# Mutating a nanobody against a phospholipid N-methyltransferase-like protein

The target is a phospholipid N-methyltransferase-like protein from Zetaproteobacteria.

Target sequence: MVGLLPLETEVVVEFGAGTGPMTKALLDTGFSPDNLYVFELSEQLCLHLKNRFPAVHVINASAADIMDLDRKVCAIISSLPLKSIPDATVSEILAAAQKKLRPGGYFVQFTYDLIRYHEVFDVGFRHVSKHVVWANLPPARIDIFQKI

Starting nanobody, numbered sequentially: EVQLVESGGGVVQPGGSLRLSCAASGFISNVDVNYWYRQAAGIERELIASIILGVIPRYVDSVKGRFTISRDNSENTMYLQMNSLRAEDTGLYYCARKDLLWVGGELYEVNPELYWGQGTLVTVSS

Modelled complex:
């Protein structure tokens, strides 16, 4: 019997899943698809994600609509291209994320921008770590923030 | 090569607490999953807790609410805080690790098999 507790309180949300490479990686580690929610703006990518991962909660909406989720979130995994999104929209998304995360919850941002993270994280989050992957082009950066 | 070294095992009375540590070295990944397994006499090794990216913990039902997995990223050390220990928690406790690389939007396994520590013994007896 696989124990999935704290499963009722261990909800993970993914922002900007694209074709689902991070979604697949999460599931491959044994994470329950019923506790995985994916926000994706593209209707075409959402259809692809639903077909590829039928048990995952794929939501064709803005990441800011995490405010409508009737579950507490322990971590958010994001591949959103924050530099390409209007600052007001980024602020709305991060404010919603900060509010929906449980106390001490984490926001993990994957990016190909190796130099800086978005300043909007300076409000309501603590920057826990930065990690750069120098393998293959393009290099990638992972930032971990914690809800204050 | 990845090396994992457990410590913190010992003898404790029922209801007591122990904190296990797993120090990791030699890894190269930016995406990792860390695990605690335990093995009681005559039983196969069982997964009891895991932590993804150092931030997403998972537990089996038998330890939920009593055990807490965590990771100190600055020391590359994973912990298992064990409270309210019971006789059935007696066993050899192993840490394990899977490394992944995120490159070009894809994940690759660095190691096909888990890396394992040598184990630390926990005995819960009155």
């Amino acid at each position: 019997m696989v124990g999935l507790l704290p499963l009722e309180t261990e909800v993970v949300v993914e922002f900007g899943a694209g074709t689902g490479p991070m979604t697949k990686a999460l599931l491959d580690t044994g994470f329950s698809p019923d506790n995985l929610y994916v926000f994706e703006l593209s209707e075409q990518l959402c259809l692809h994600l639903k077909n590829r991962f039928p048990a995952v909660h794929v939501i064709n909406a803005s990441a800011a609509d995490i405010m409508d989720l009737d579950r507490k979130v322990c971590a958010i995994i994001s591949s959103l291209p924050l530099k390409s999104i209007p600052d007001a929209t980024v602020s709305e998304i991060l404010a919603a994320a900060q509010k929906k995360l449980r106390p001490g919850g984490y926001f993990v941002q994957f990016t190909y921008d190796l130099i800086r993270y978005h300043e909007v994280f300076d409000v309501g989050f603590r920057h826990v770590s930065k990690h750069v992957v120098w393998a293959n082009l393009p290099p990638a950066r992972i930032d971990i923030f914690q809800k204050i | 090569e990845v090396q994992l070294v457990e410590s913190g095992g010992g003898v404790v009375q029922p209801g007591g607490s122990l904190r296990l540590s797993c120090a990791a070295s030699g890894f190269i990944s930016n995406v990792d999953v860390n695990y605690w397994y335990r093995q009681a006499a005559g039983i196969e090794r069982e997964l009891i807790a895991s932590i993804i990216l150092g931030v997403i913990p998972r537990y089996v039902d038998s330890v939920k609410g009593r055990f807490t997995i965590s990771r100190d990223n600055s020391e590359n050390t994973m912990y298992l805080q064990m409270n309210s220990l019971r006789a059935e928690d007696t066993g050899l406790y192993y840490c394990a690790r899977k490394d992944l690389l995120w490159v070009g939007g894809e994940l690759y396994e660095v190691n096909p098999e888990l890396y394992w520590g040598q184990g630390t013994l926990v005995t819960v007896s009155s």

All structures and binding effects here are computed predictions, not experimental measurements.

## The CDR2 and CDR3 loops

The first mutant is V55→L in the binder's CDR2, where valine rests against target Y106 and I144. After this mutation, the binder is predicted to bind more loosely than the starting design, which remains the reference. The mutant cannot be placed reliably on the target, so a poor fit for the longer side chain is only a guess.

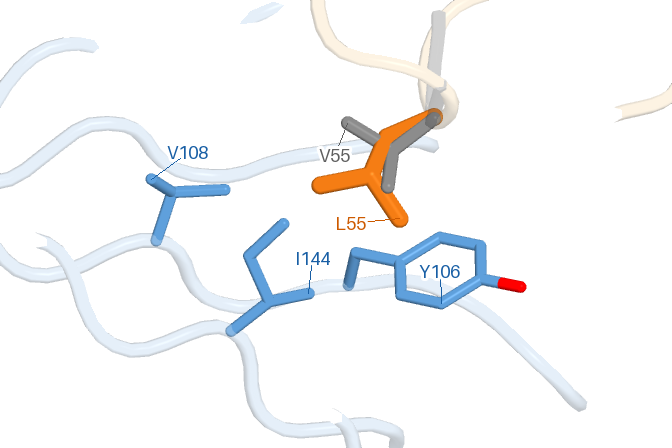
V55→L is overlaid on the earlier pose, with the old side chain gray, the new one orange and target Y106, V108 and I144 blue. Dashes in these pictures mark polar contacts in a single prediction; some don't hold up in repeat predictions, and the text doesn't count them.

In CDR3, L107→F replaces a leucine that touches target M22. Carrying it, the binder is expected to attach far more firmly, and this mutant becomes the reference. Phenylalanine keeps M22 and adds target P21, S79 and F110. Its broad ring probably fills a largely hydrophobic site that leucine only partly occupies.

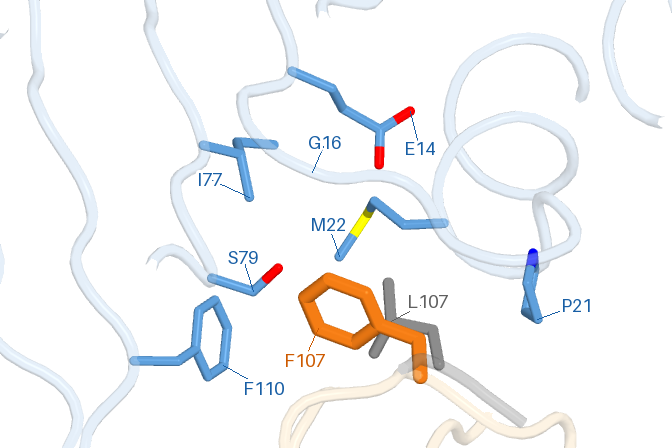
L107→F is shown among target P21, M22, S79 and F110, with the old binder laid onto the new pose.

W102→Y changes a tryptophan that lies against target S79, F110, T111, Y112 and A140 and makes a backbone hydrogen bond to N136. In the predictions, the binder bearing it falls far short of the reference. Tyrosine loses T111, although it adds a backbone hydrogen bond to Y112 and binder F27 reaches target A135. These additions apparently cannot replace the fit of the larger indole ring.

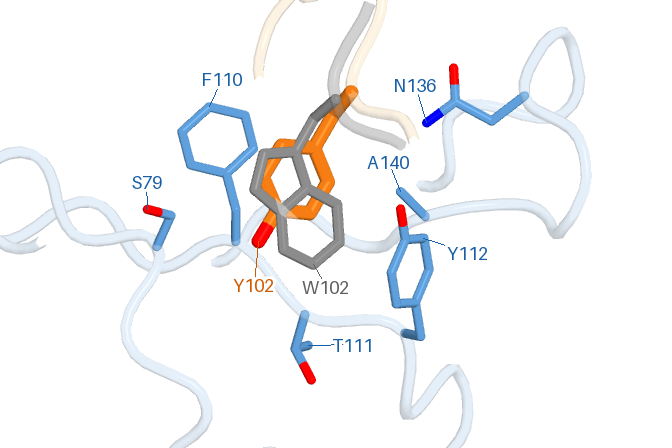
W102→Y is shown with target S79, F110, T111, Y112, N136 and A140.

Y108→I replaces a binder tyrosine that only grazes target P21. After the mutation, predicted binding is about the same, and the reference stands. Isoleucine also just brushes P21, suggesting that this side chain contributes little.

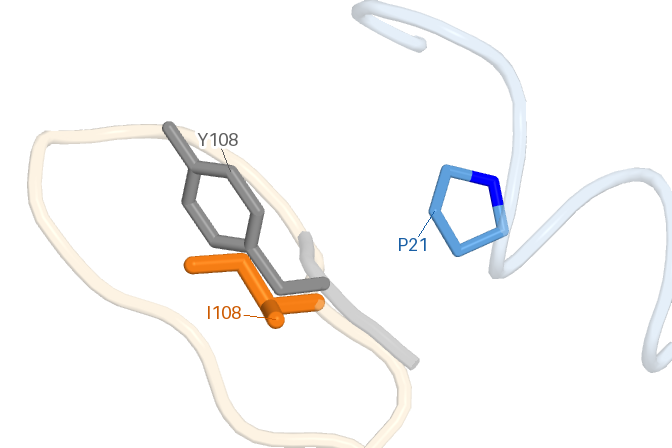
Y108→I is shown beside target P21.

Back in CDR2, R58→Y changes an arginine that contacts target G30 and F31 and hydrogen-bonds to the G30 backbone. Carrying tyrosine, the binder is expected to attach less firmly. Both the packing and the hydrogen bond persist, so the contacts do not explain the loss.

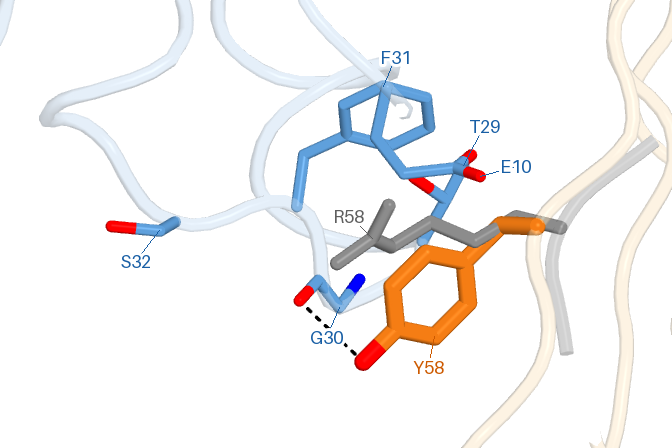
R58→Y is shown near target T29, G30 and F31.

## Along CDR3

F107→P removes the ring that sits against target P21, M22, S79 and F110. The binder bearing proline is predicted to underperform the reference by a wide margin. Proline touches only target P21 and A25, and the whole pose shifts, moving binder V31 from target F110 to V133 and I142. Proline probably leaves the hydrophobic site underfilled, and its constrained backbone may also reshape the loop.

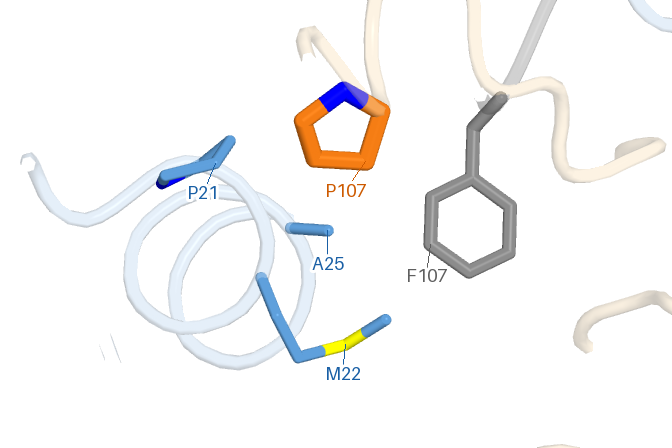
F107→P is shown with target P21, M22 and A25, with the old binder laid onto the new pose.

E109→Y replaces a glutamate in marginal contact with target P21 and K24. After this mutation, the modelled binding is looser. Tyrosine merely skims target A25 and D28, while binder L100 loses target M22. Binder K98 is no longer close to the like-charged target K24, but that relief may be outweighed by the lost packing.

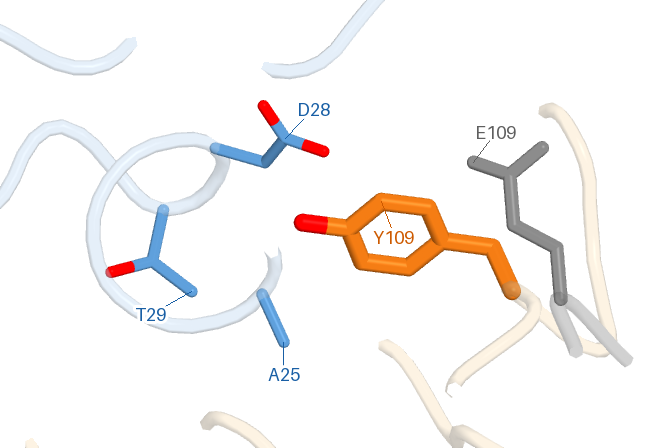
E109→Y is shown near target A25, D28 and T29, with the old binder laid onto the new pose.

V103→Y enlarges a residue that scarcely reaches target Y112 and N136. Carrying it, the binder is expected to attach about as firmly as before, and the mutation is not kept. Tyrosine gains target L137 while binder W102 loses target S79, so the two changes may cancel.

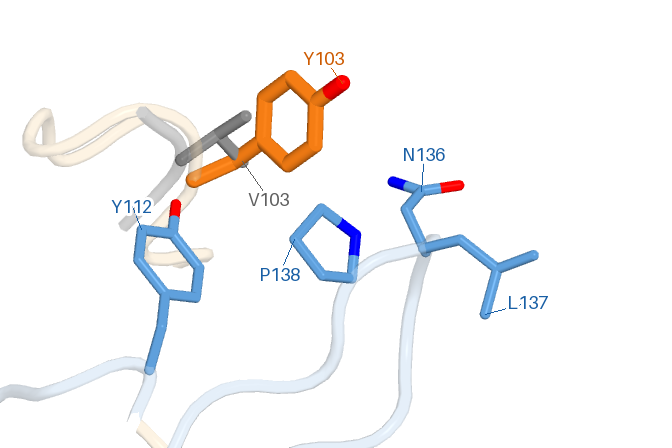
V103→Y is shown with target Y112, N136, L137 and P138.

## The CDR2 side of the interface

I56→D puts an acid in place of an isoleucine that contacts target A75 and I77. The binder bearing it does far worse than the reference in the predictions, and no dependable pose emerges. A likely reason is that aspartate pays heavily to shed water against nonpolar strand residues that cannot balance its charge.

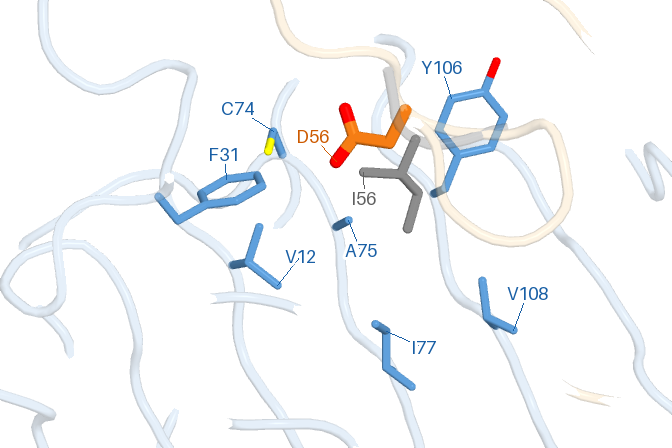
I56→D is overlaid on the earlier pose among target V12, F31, A75 and I77.

I52→V trims one carbon from a binder side chain touching target L26 and T29. After this mutation, the binder is predicted to bind tighter, and valine joins F107 in the reference. V52 keeps L26 but gives up T29, and binder W102 loses target S79. The contacts offer no clear explanation, though a smaller residue may sit more comfortably against the target helix.

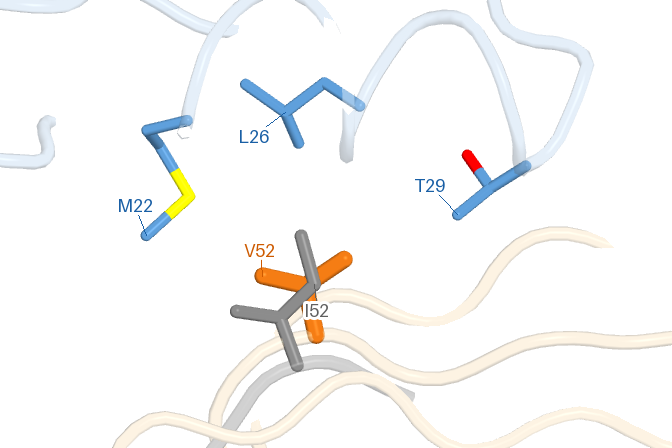
I52→V is shown beside target M22, L26 and T29.

P57→L replaces a proline that hardly meets target F31. Carrying leucine, the binder is expected to attach more firmly, and this mutation also enters the reference. L57 lies against G3, L4 and L5 near the target's N-terminus, and the backbones of binder V55 and L57 both hydrogen-bond to that of target L4. Binder I56 trades target I77 for P6, binder L53 gains target M22, and binder E109 loses a salt bridge with target K24. Proline lacks a backbone NH, so replacing it plausibly lets the chains pair while leucine supplies nonpolar packing.

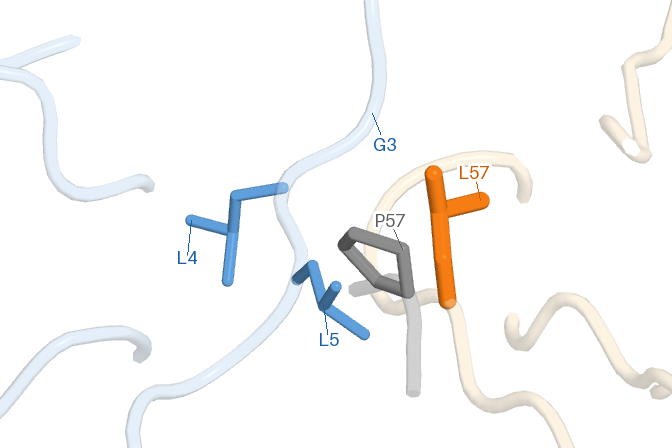
P57→L is shown with target G3, L4 and L5.

L57→E puts a negative charge where leucine contacts target G3, L4 and L5. The binder bearing it is predicted to underperform the reference. Glutamate finds no stable partner, binder V55 loses its bond to target L4, and binder I56 and Y59 lose target P6 and L5, respectively. Glutamate has a backbone NH too, so that alone seems insufficient to hold this segment.

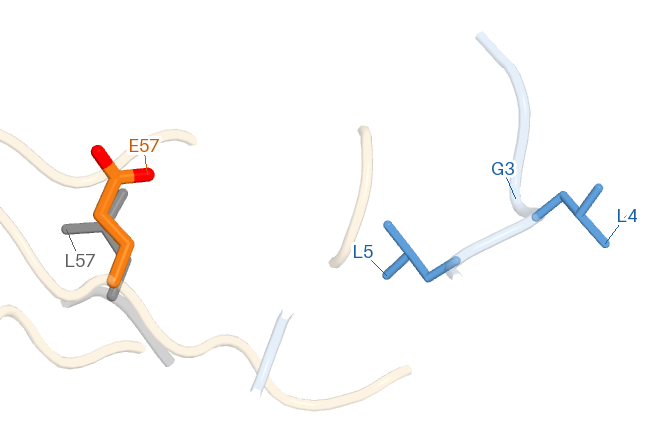
L57→E is shown with target G3, L4 and L5.

## Hydrophobic contacts in both loops

In CDR3, L100→I moves the branch point of a side chain resting on target P21 and M22. After this mutation, the binder is predicted to bind as before, and the reference keeps leucine. Isoleucine retains both contacts, suggesting that either shape fits. Changes elsewhere may offset each other: binder E109 gains a salt bridge with target R52, for example, while binder W102 loses a backbone hydrogen bond to target Y112.

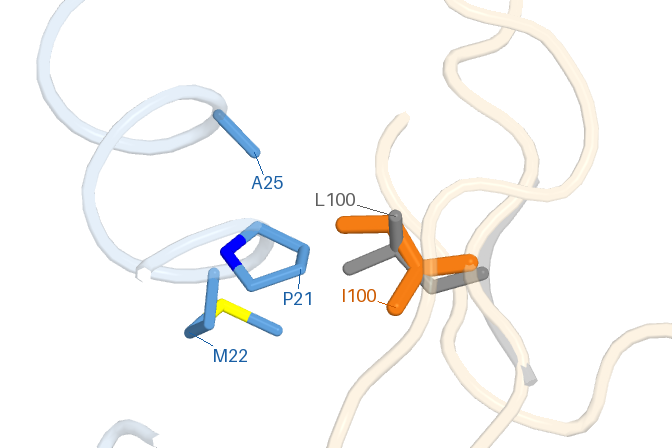
L100→I is shown against target P21, M22 and A25.

L57→R places a positive charge at the CDR2 position that meets target G3, L4 and L5. Carrying arginine, the binder is expected to attach less firmly. Like glutamate, it makes no lasting contact, and its neighbors again let go of target L4, L5 and P6. Since both charges behave alike, the likely problem is a polar side chain facing a nonpolar segment.

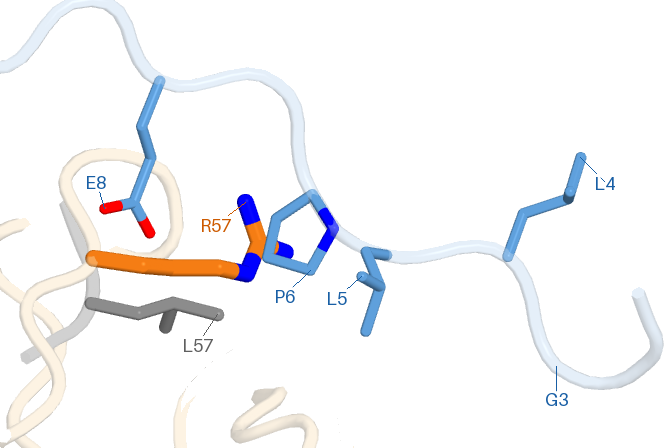
L57→R is shown near target G3, L4, L5, P6 and E8.

L57→V shortens the same leucine, which covers target G3 to L5 and pairs with the L4 backbone. The binder bearing valine performs like the reference in the predictions, and leucine stays. Valine instead touches target E8 and pairs with the T9 backbone, while binder R58 forms a salt bridge with target E8. This arrangement may compensate for the lost contacts at target L4 to P6, and it suggests that the segment can lie in more than one way.

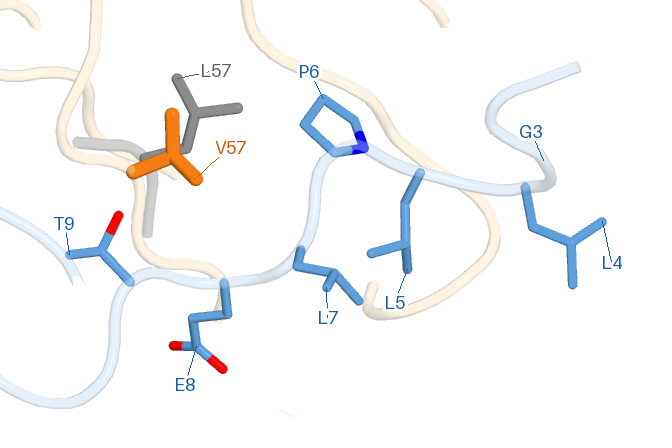
L57→V is shown along target residues G3 through T9.

W102→F shrinks the CDR3 ring that, in the current reference, contacts target S79, F110, T111, Y112 and A140, with a backbone hydrogen bond to Y112. After this mutation, the computed binding is looser. Phenylalanine loses T111 and its backbone bond moves to target N136, while binder V55 no longer pairs with target L4. As with tyrosine, a single ring seems to cover this surface less well.

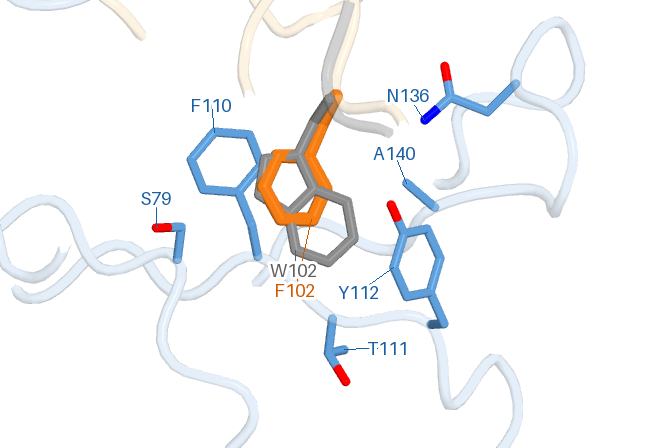
W102→F is shown with target S79, F110, T111, Y112, N136 and A140.

I56→F introduces a ring where isoleucine nestles against target P6, V12 and A75. Carrying it, the binder is expected to attach far less firmly. Phenylalanine reaches target L5, A75, I77, Y106 and V108, but binder V55 and L57 both lose their backbone bonds to target L4. The extra bulk probably disrupts that pairing, a reminder that touching more residues need not mean a better fit.

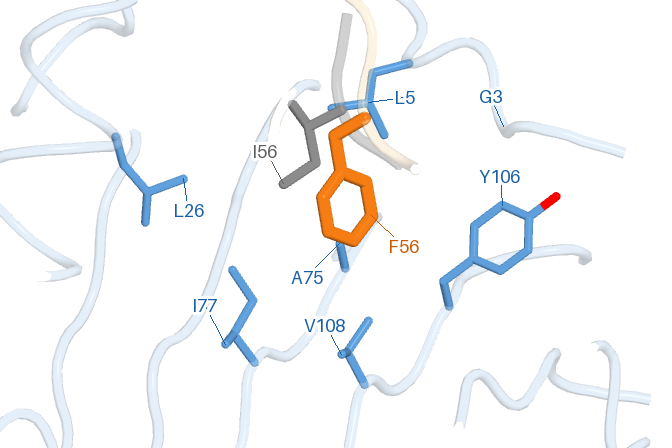
I56→F is shown among target L5, A75, I77, Y106 and V108.

W102→I puts an aliphatic residue in place of the tryptophan spanning target S79, F110, T111, Y112 and A140. The binder bearing it is predicted to underperform the reference. Of that packing only F110 remains, alongside backbone hydrogen bonds to target Y112 and N136. New contacts elsewhere, including a backbone bond from binder G105 to target S79, may soften the loss of the indole.

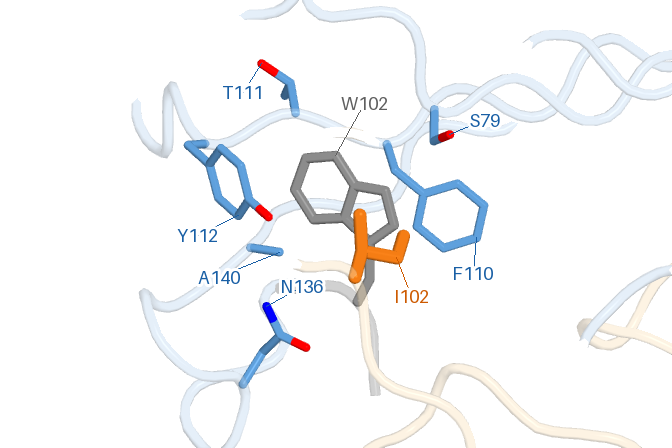
W102→I is shown with target S79, F110, T111, Y112, N136 and A140.

## The whole interface

The best design in the series carries I52→V + P57→L + L107→F. It is predicted to bind far better than the starting nanobody, and its interface is modelled with confidence.

Final sequence: EVQLVESGGGVVQPGGSLRLSCAASGFISNVDVNYWYRQAAGIERELIASIVLGVILRYVDSVKGRFTISRDNSENTMYLQMNSLRAEDTGLYYCARKDLLWVGGEFYEVNPELYWGQGTLVTVSS

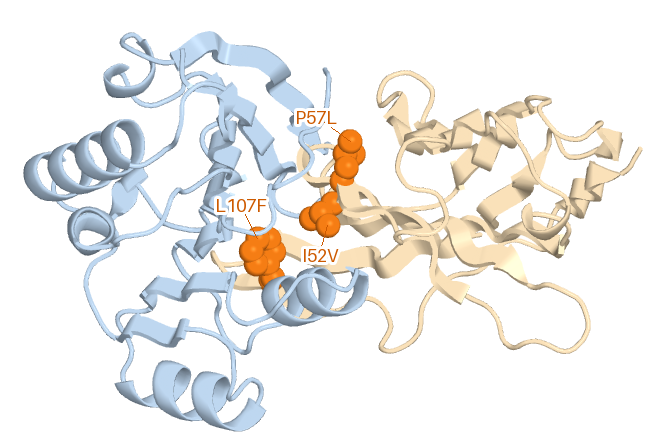
The final complex is shown with the target pale blue, the binder pale orange and the side chains of I52→V + P57→L + L107→F as orange spheres.

In the binder's CDR3, the predictions favor large aromatic anchors: phenylalanine at 107 against target P21, M22 and F110, and tryptophan at 102 across target S79, F110 to Y112 and A140. Every smaller residue tried at either position fares worse. Binder position 100 accepts leucine or isoleucine, and the peripheral positions 103 and 108 tolerate the mutations tried.

In CDR2, the predictions favor modestly sized aliphatic side chains: valine at 52 against target L26, valine at 55 against target Y106 and I144, and isoleucine at 56 against target P6, V12 and A75. At binder position 57 they favor leucine or valine, which combine a nonpolar side chain with a backbone able to pair with the target's N-terminal segment.

On the binder, the predictions argue against proline at 57 or 107, charge at 56 or 57, extra bulk at 55 or 56, and tyrosine in place of R58 or E109.